Edits to a minibinder against a TonB C-terminal domain-containing protein

The target was a TonB C-terminal domain-containing protein from Alphaproteobacteria.

Target sequence: MIIAVTVEMSQDGRPAKAALRDTGRYYSGDPVYCAAADAALNAINNPRCQPWPLPPEKYQSWKTMTFNFDPRDF

Starting binder sequence: SNVKIKATPRRTSDGKVELEFDIDVNGKRTRITATGPFPAEDLFDLSVEVKPLSGNRYLVTLRAGDRSVSIEVNEKDDADLIFQEVFPRLLAAL

Predicted starting complex, target first:
């Protein structure tokens, strides 16, 4: 099961937008998918990890990133 | 050791870099892949070392070329959060 998230970063190193690829599955109420998606989004949006300590001069290299979260034990 | 981390870089067909992290926390394994136009030169010499510290803490050292970064992580955190502690700091070191 893969949770795919695209993240758009603001220049201050905080995620401005984190969007699931498969919003249809999320809003259809699949509880296993929703729990995994919530865990991925909570990690990305966790204020404990913000701002991400990324170099401002390289913003073009980190302003948009794609993450696939795949819990292998399920 | 209750925390194991492996990181594998590769190039995608569209010229981007994919970093694949395999994170095992207390036997629960998660693969997390980050894709983007990352600086690439030193990434293909990437190694990861995980050393236990006191309590539930581990020191993760990532080396890429002549660069290195060390990050303390906690085995009480899930793999998604451990990844979020490690990955941005690796990018910052490059």
């Amino acid at each position: 099961m893969i949770i795919a998230v695209t993240v758009e970063m603001s220049q201050d190193g905080r995620p401005a937008k984190a969007a699931l690829r498969d919003t249809g599955r999320y809003y259809s109420g699949d509880p296993v998918y929703c729990a995994a998606a919530d865990a991925a989004l909570n990690a990305i949006n966790n204020p404990r990890c913000q701002p991400w300590p990324l170099p401002p001069e390289k913003y073009q290299s980190w302003k948009t990133m794609t993450f696939n979260f795949d819990p292998r034990d399920f | 050791s209750n925390v194991k981390i492996k990181a594998t870089p590769r190039r995608t067909s569209d010229g981007k870099v994919e970093l694949e992290f395999d994170i095992d926390v207390n036997g629960k394994r998660t693969r997390i892949t980050a894709t983007g136009p990352f600086p690439a030169e030193d990434l293909f010499d990437l190694s990861v070392e995980v050393k236990p510290l006191s309590g539930n803490r581990y020191l993760v050292t990532l080396r890429a070329g002549d660069r290195s970064v060390s990050i303390e992580v906690n085995e009480k955190d899930d793999a998604d959060l451990i990844f979020q502690e490690v990955f941005p700091r690796l990018l910052a070191a490059l």

Every structure and outcome here reflects how a prediction model saw the interface, and none was measured in a lab.

The first variant made A92V in the binder's helix, where alanine only grazed the target's P53, L54 and P55. By the model, it was less likely to bind than the starting design, which remained the parent. Valine packed against P53, but the binder's L81 lost the target's N46. A branched side chain may have been awkward this close to the target's loop.

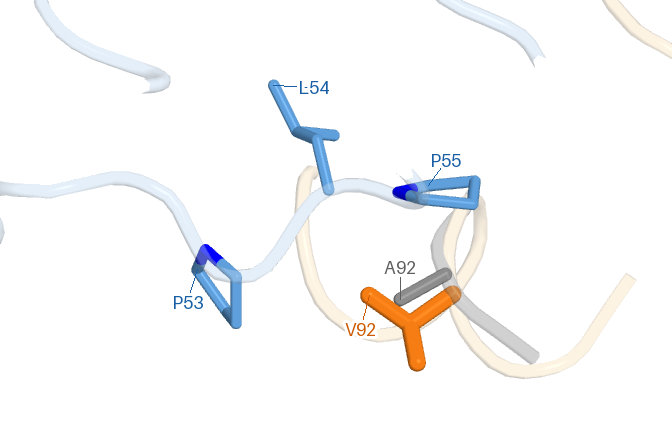
A92V beside the target's P53, L54 and P55, with the old side chain gray, the new one orange and target residues blue. Each close-up shows one of several predicted models, with close polar atoms joined by dashes; only those that persist from model to model count as bonds in the text.

L81V+R89L+A92L changed the same helix. L81 had rested on the target's N46 and R48, while R89 and A92 lightly touched its P53 region. The variant was expected to reduce affinity sharply and was dropped. Both new leucines reached P53, but V81 barely met the target, and the binder's D77 and E85 lost their salt bridges to target R48. Those losses plausibly outweighed the added packing.

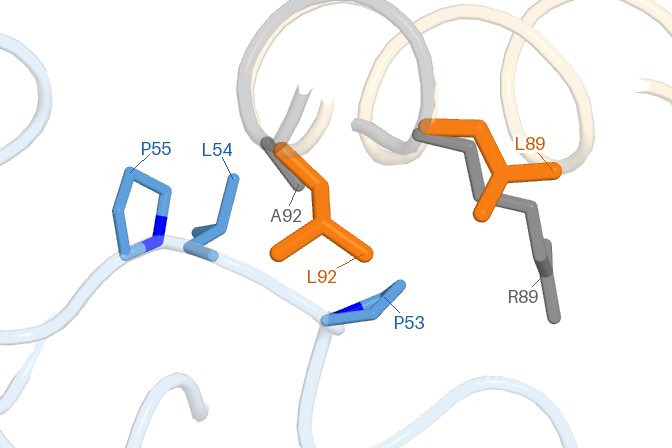
A92L and R89L with the target's P53, L54 and P55.

In Q84G+L94F, the helix glutamine had packed against the target's A43, C49 and W52, and the terminal leucine had hydrogen-bonded to the backbone at K58. The model found this variant far less likely to bind and could not place it reliably. It was discarded. Glycine removes a side chain and tends to destabilize helices, making it a suspect, though the phenylalanine could have contributed.

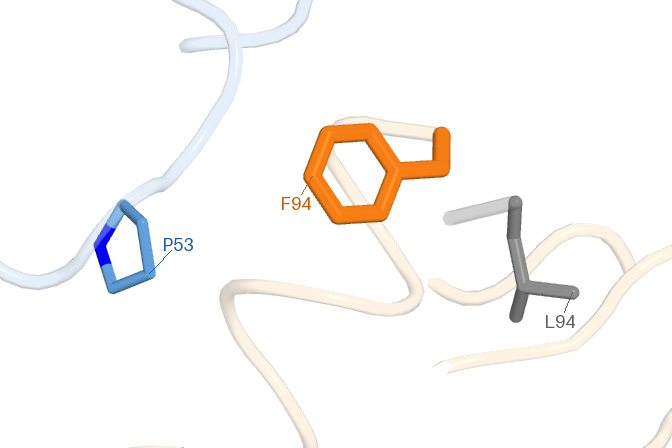
L94F near the target's P53, with the variant laid onto the parent's pose.

K28P replaced a lysine in the binder's third strand that just brushed the target's D73. This edit was expected to reduce affinity, so the parent stayed. Proline lightly touched R72 and D73. Lacking a backbone NH, it may have strained the strand just before the stretch that paired with the target.

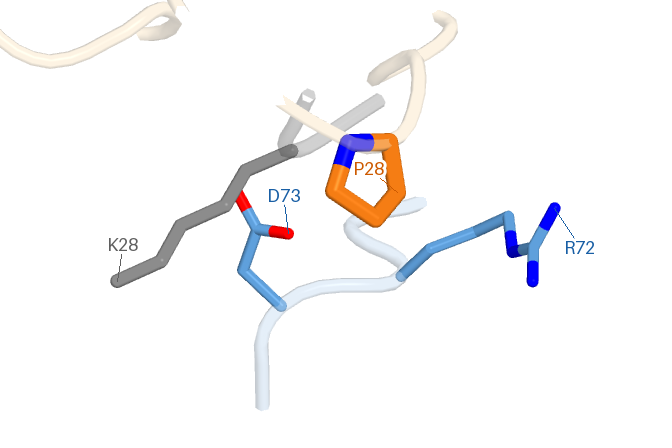
K28P next to the target's R72 and D73.

D80W changed a helix aspartate that hydrogen-bonded to the backbone of target A40 and lay against F69. The variant was more likely to bind, by the model, and became the parent. Tryptophan packed on A43, I44, W52 and F69 and hydrogen-bonded to the A43 backbone, although the binder's D77 lost its salt bridge. Covering this hydrophobic patch may have helped, as may simply removing a charge from it.

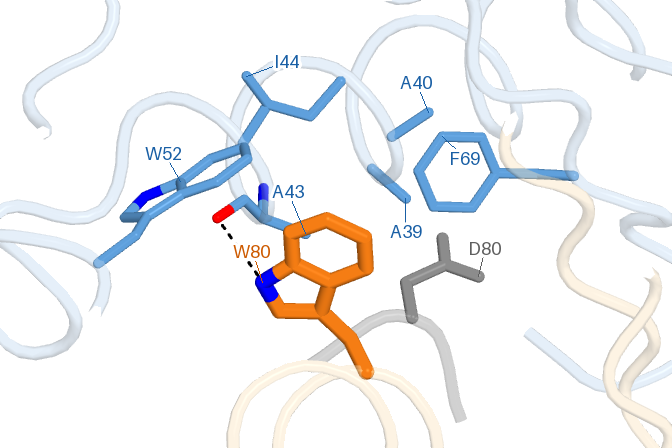
D80W among the target's A39, A40, A43, I44, W52 and F69.

P88I altered a proline within the helix that sat on the target's P53 and L54. A large drop in affinity was expected, and the edit was rejected. Isoleucine reached W52 as well, but the binder's W80 lost both W52 and its hydrogen bond. Proline's compact ring, or the bend it can give a helix, probably helped seat the neighboring residues.

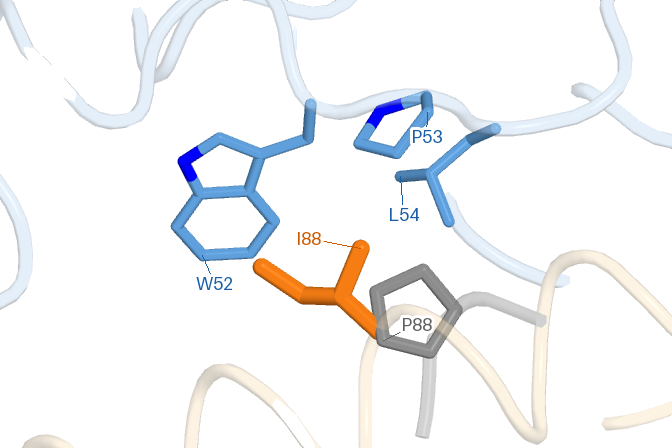
P88I with the target's W52, P53 and L54.

L91E+L94M edited the binder's C-terminal end. L91 had packed on the target's P55, and both leucines made backbone hydrogen bonds with K58. By the model, binding became much less likely, and the parent was kept. No dependable pose emerged. A charge against the target's largely nonpolar loop was a plausible cause, but the edits were not separated.

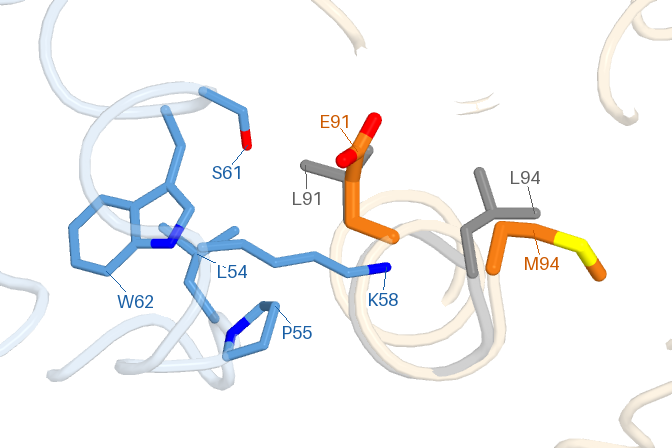
L91E and L94M near the target's L54, P55, K58, S61 and W62.

A40S+Q84L combined a binder loop position that had no stable target contact with the glutamine lying on the target's C49 and W52. The pair was expected to enhance affinity, and both edits were carried forward. S40 stayed off the target, leucine kept the glutamine's partners, and the binder's W80 gained target F67. A nonpolar side chain probably suited the cysteine and tryptophan better, though a role for the serine could not be excluded.

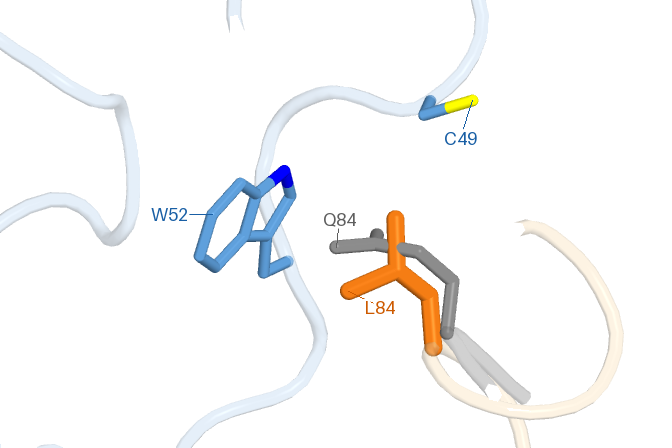
Q84L against the target's C49 and W52.

Y58F removed a hydroxyl from the binder's fifth strand, at a position without lasting target contact. Predicted affinity was essentially unchanged, and the edit was not kept. Phenylalanine also stayed clear of the target, consistent with a site that mattered little to the interface.

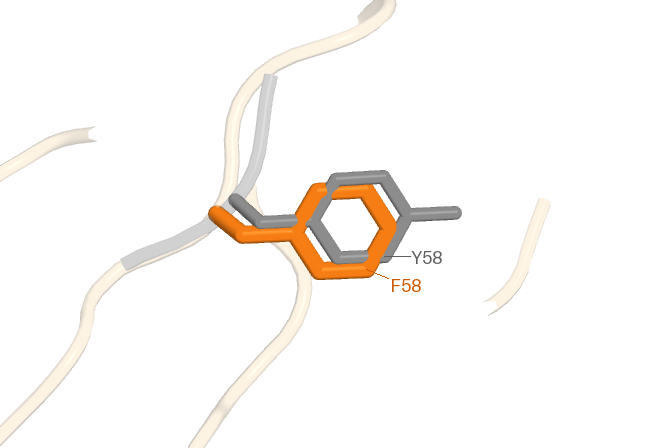
Y58F in the binder, with no target residue close enough to draw.

W80N+L84V+L91I put new residues along the helix. W80 had covered the target's patch from A43 to F69, L84 had touched C49 and W52, and L91 had met P55, W62 and K58. The model judged this variant more likely to bind, making it the parent. N80 packed only on F69, V84 added A43, and I91 lay on L54. The binder's R29 and T30 regained target R72 and P71, and the salt bridge from D77 to target R48 returned. Less bulk may have let helix and strand settle together, though no single edit could be credited. Tryptophan was evidently dispensable in this combination.

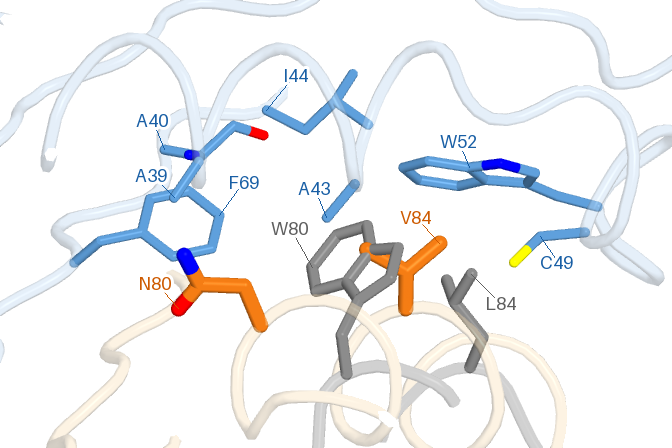
W80N and L84V with the target's A39, A40, A43, I44, C49, W52 and F69.

P37K+L81W replaced a loop proline resting on the target's S61 and the leucine against N46, R48 and C49. Affinity was expected to fall, and neither edit was retained. Lysine only skimmed Q60 and S61, while tryptophan kept N46 and R48 but lost C49. Either a looser loop or a poorly fitting ring could have been responsible.

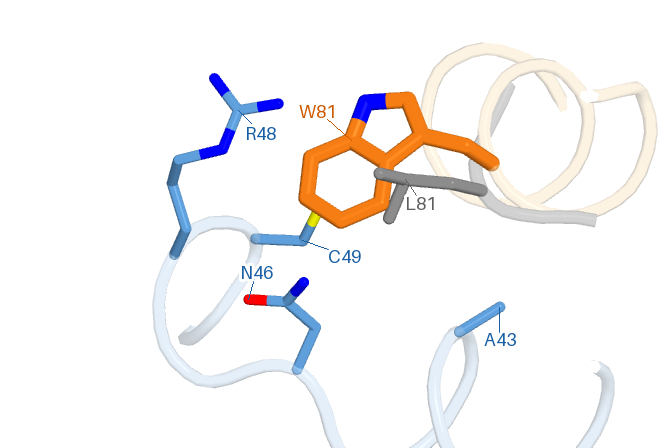
L81W beside the target's A43, N46, R48 and C49.

In R31N+N80Q, the strand arginine had paired through its backbone with target D70 while sitting near the like-charged R72, and N80 had touched F69. The variant was about as likely to bind as the parent, by the model, and was set aside. N31 preserved the pairing without the charge clash, and Q80 added A39 and A40. Unless their effects cancelled, both positions seemed to tolerate a neutral amide.

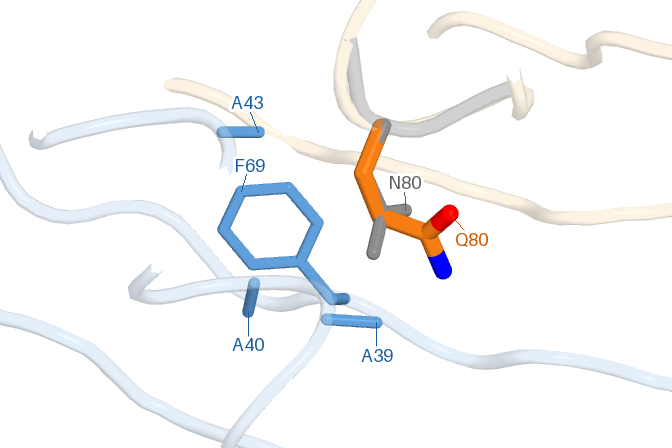
N80Q with the target's A39, A40, A43 and F69.

P9A+I71V changed the binder's first and sixth strands, where neither residue held any steady contact with the target. Enhanced affinity was expected, and this variant became the parent. The new residues also lay off the interface, so contacts did not explain the gain. Removing a proline from a strand might have favored the binder's own fold.

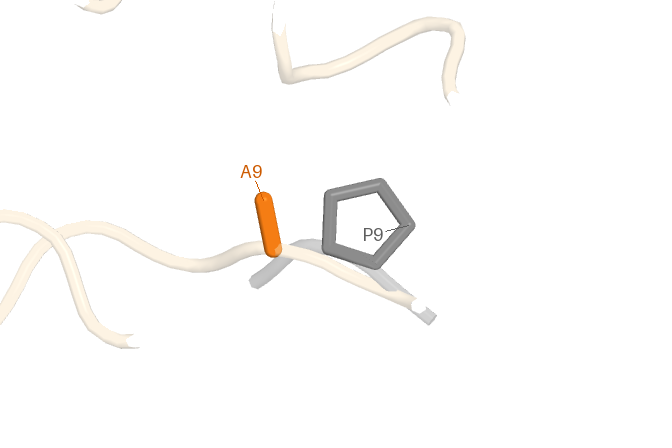
P9A in the binder, with no target residue within drawing range.

T33S+N80D+V84E involved both strand and helix. T33 had made a backbone hydrogen bond with target N68, N80 had touched F69, and V84 had packed on A43, C49 and W52. The model rated binding far less likely, and the parent stood. Serine kept the pairing, D80 lay on A43 and F69, and E84 lay on C49 and W52. Pressing carboxylates against this nonpolar surface probably cost too much in lost hydration, which would fit the earlier gain on replacing D80.

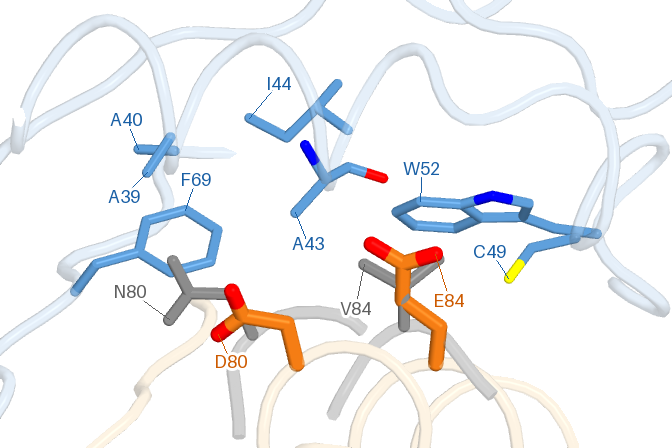
V84E and N80D among the target's A39, A40, A43, I44, C49, W52 and F69.

L81Y+I91M replaced the leucine on the target's N46, R48 and C49 and the isoleucine on L54. These edits were expected to reduce affinity and were not adopted. Tyrosine kept the leucine's partners and added a hydrogen bond to R48, and methionine still met L54. The contacts offered no explanation, although every variant that replaced L81 had fared worse.

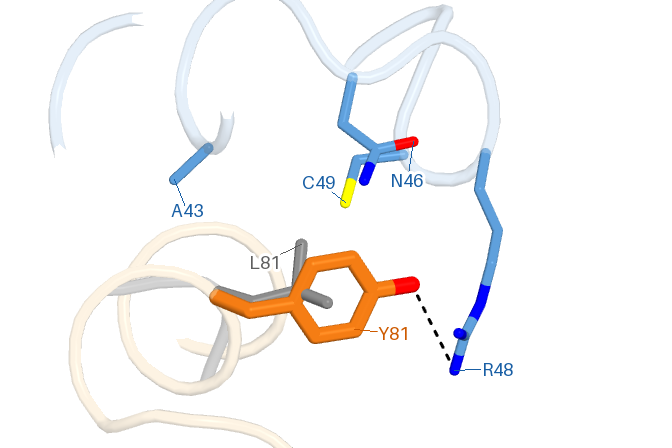
L81Y with the target's A43, N46, R48 and C49.

T33R+P88L changed the threonine paired with target N68 and the proline nestled against W52, P53 and L54. By the model, the result was less likely to bind, leaving the parent in place. Arginine maintained the backbone bond, but L88 missed L54, and the binder's L81, V84 and R89 lost target C49, W52 and P53, respectively. As with isoleucine, replacing the proline appeared to unsettle the helix, though T33R was not tested alone.

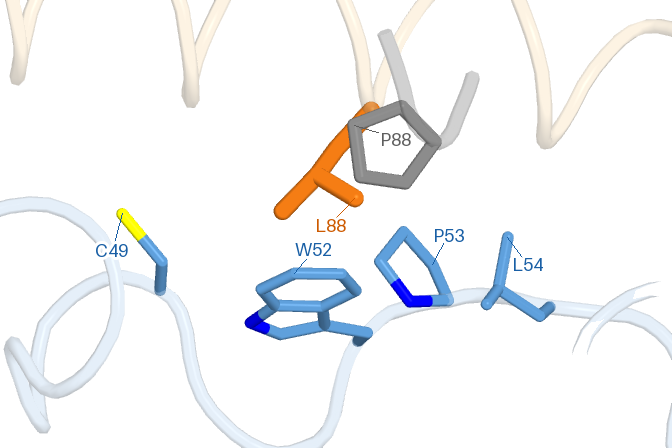
P88L near the target's C49, W52, P53 and L54.

R31A+L94I edited residues that made backbone hydrogen bonds with the target's D70 and K58, respectively. Expected affinity stayed about level, and the parent was retained. Alanine still paired with D70, while isoleucine barely reached K58. This suggested that position 31 worked mainly through its backbone and that the terminal hydrogen bond contributed little.

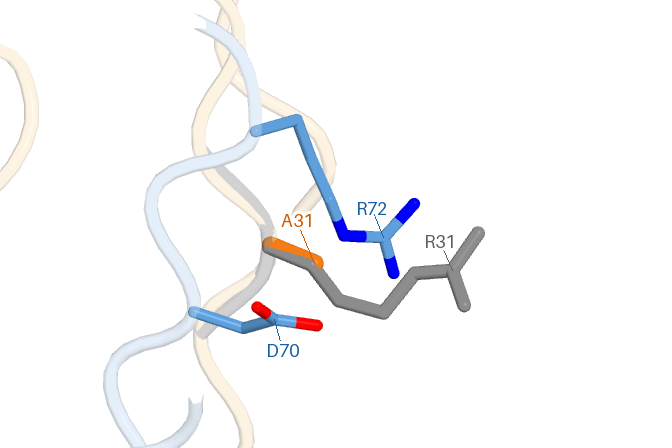
R31A beside the target's D70 and R72.

The best design was the parent established by P9A+I71V. Relative to the start, it carried P9A+A40S+I71V+D80N+Q84V+L91I. The model placed its interface confidently and found it far more likely to bind than the starting design.

Final binder sequence: SNVKIKATARRTSDGKVELEFDIDVNGKRTRITATGPFPSEDLFDLSVEVKPLSGNRYLVTLRAGDRSVSVEVNEKDDANLIFVEVFPRLIAAL

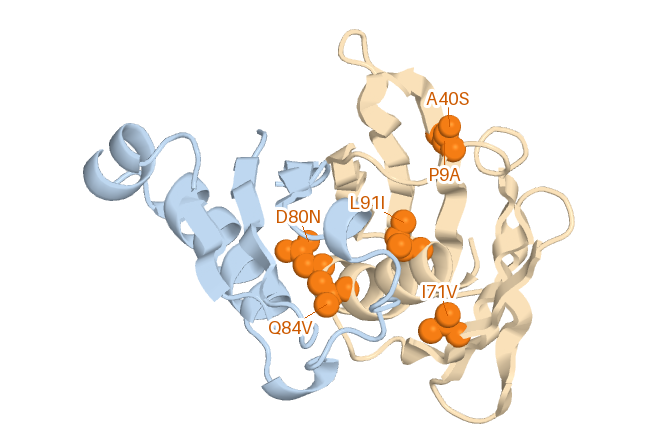
The whole final complex, with the target pale blue, the binder pale orange and side chains that differ from the start shown as orange spheres.

The predictions favored a binder that paired a strand with the target's edge and laid a helix across the adjoining nonpolar surface. Binder positions 29, 31, 33 and 35 made backbone hydrogen bonds with target R72, D70, N68 and T66, and the side chain at 31 could vary. I32, A34, F38, F83 and F87 covered the target's M65, F67 and F69, while R29 and D77 formed salt bridges with its D73 and R48. These side chains were never edited, so their individual worth remained untested.

Along the helix, the predictions favored an uncharged residue at 80, leucine at 81, valine or leucine at 84, proline at 88, isoleucine or leucine at 91 and alanine at 92, together fitting the target's surface from A43 to P55. They disfavored variants with acids at 80, 84 or 91, glycine at 84, proline at 28, replacements for L81 or P88, or more bulk at 92, although many of these were seen only alongside other edits. Added contacts often came with lower predicted affinity, so the better guide appeared to be whether the whole helix and strand stayed seated.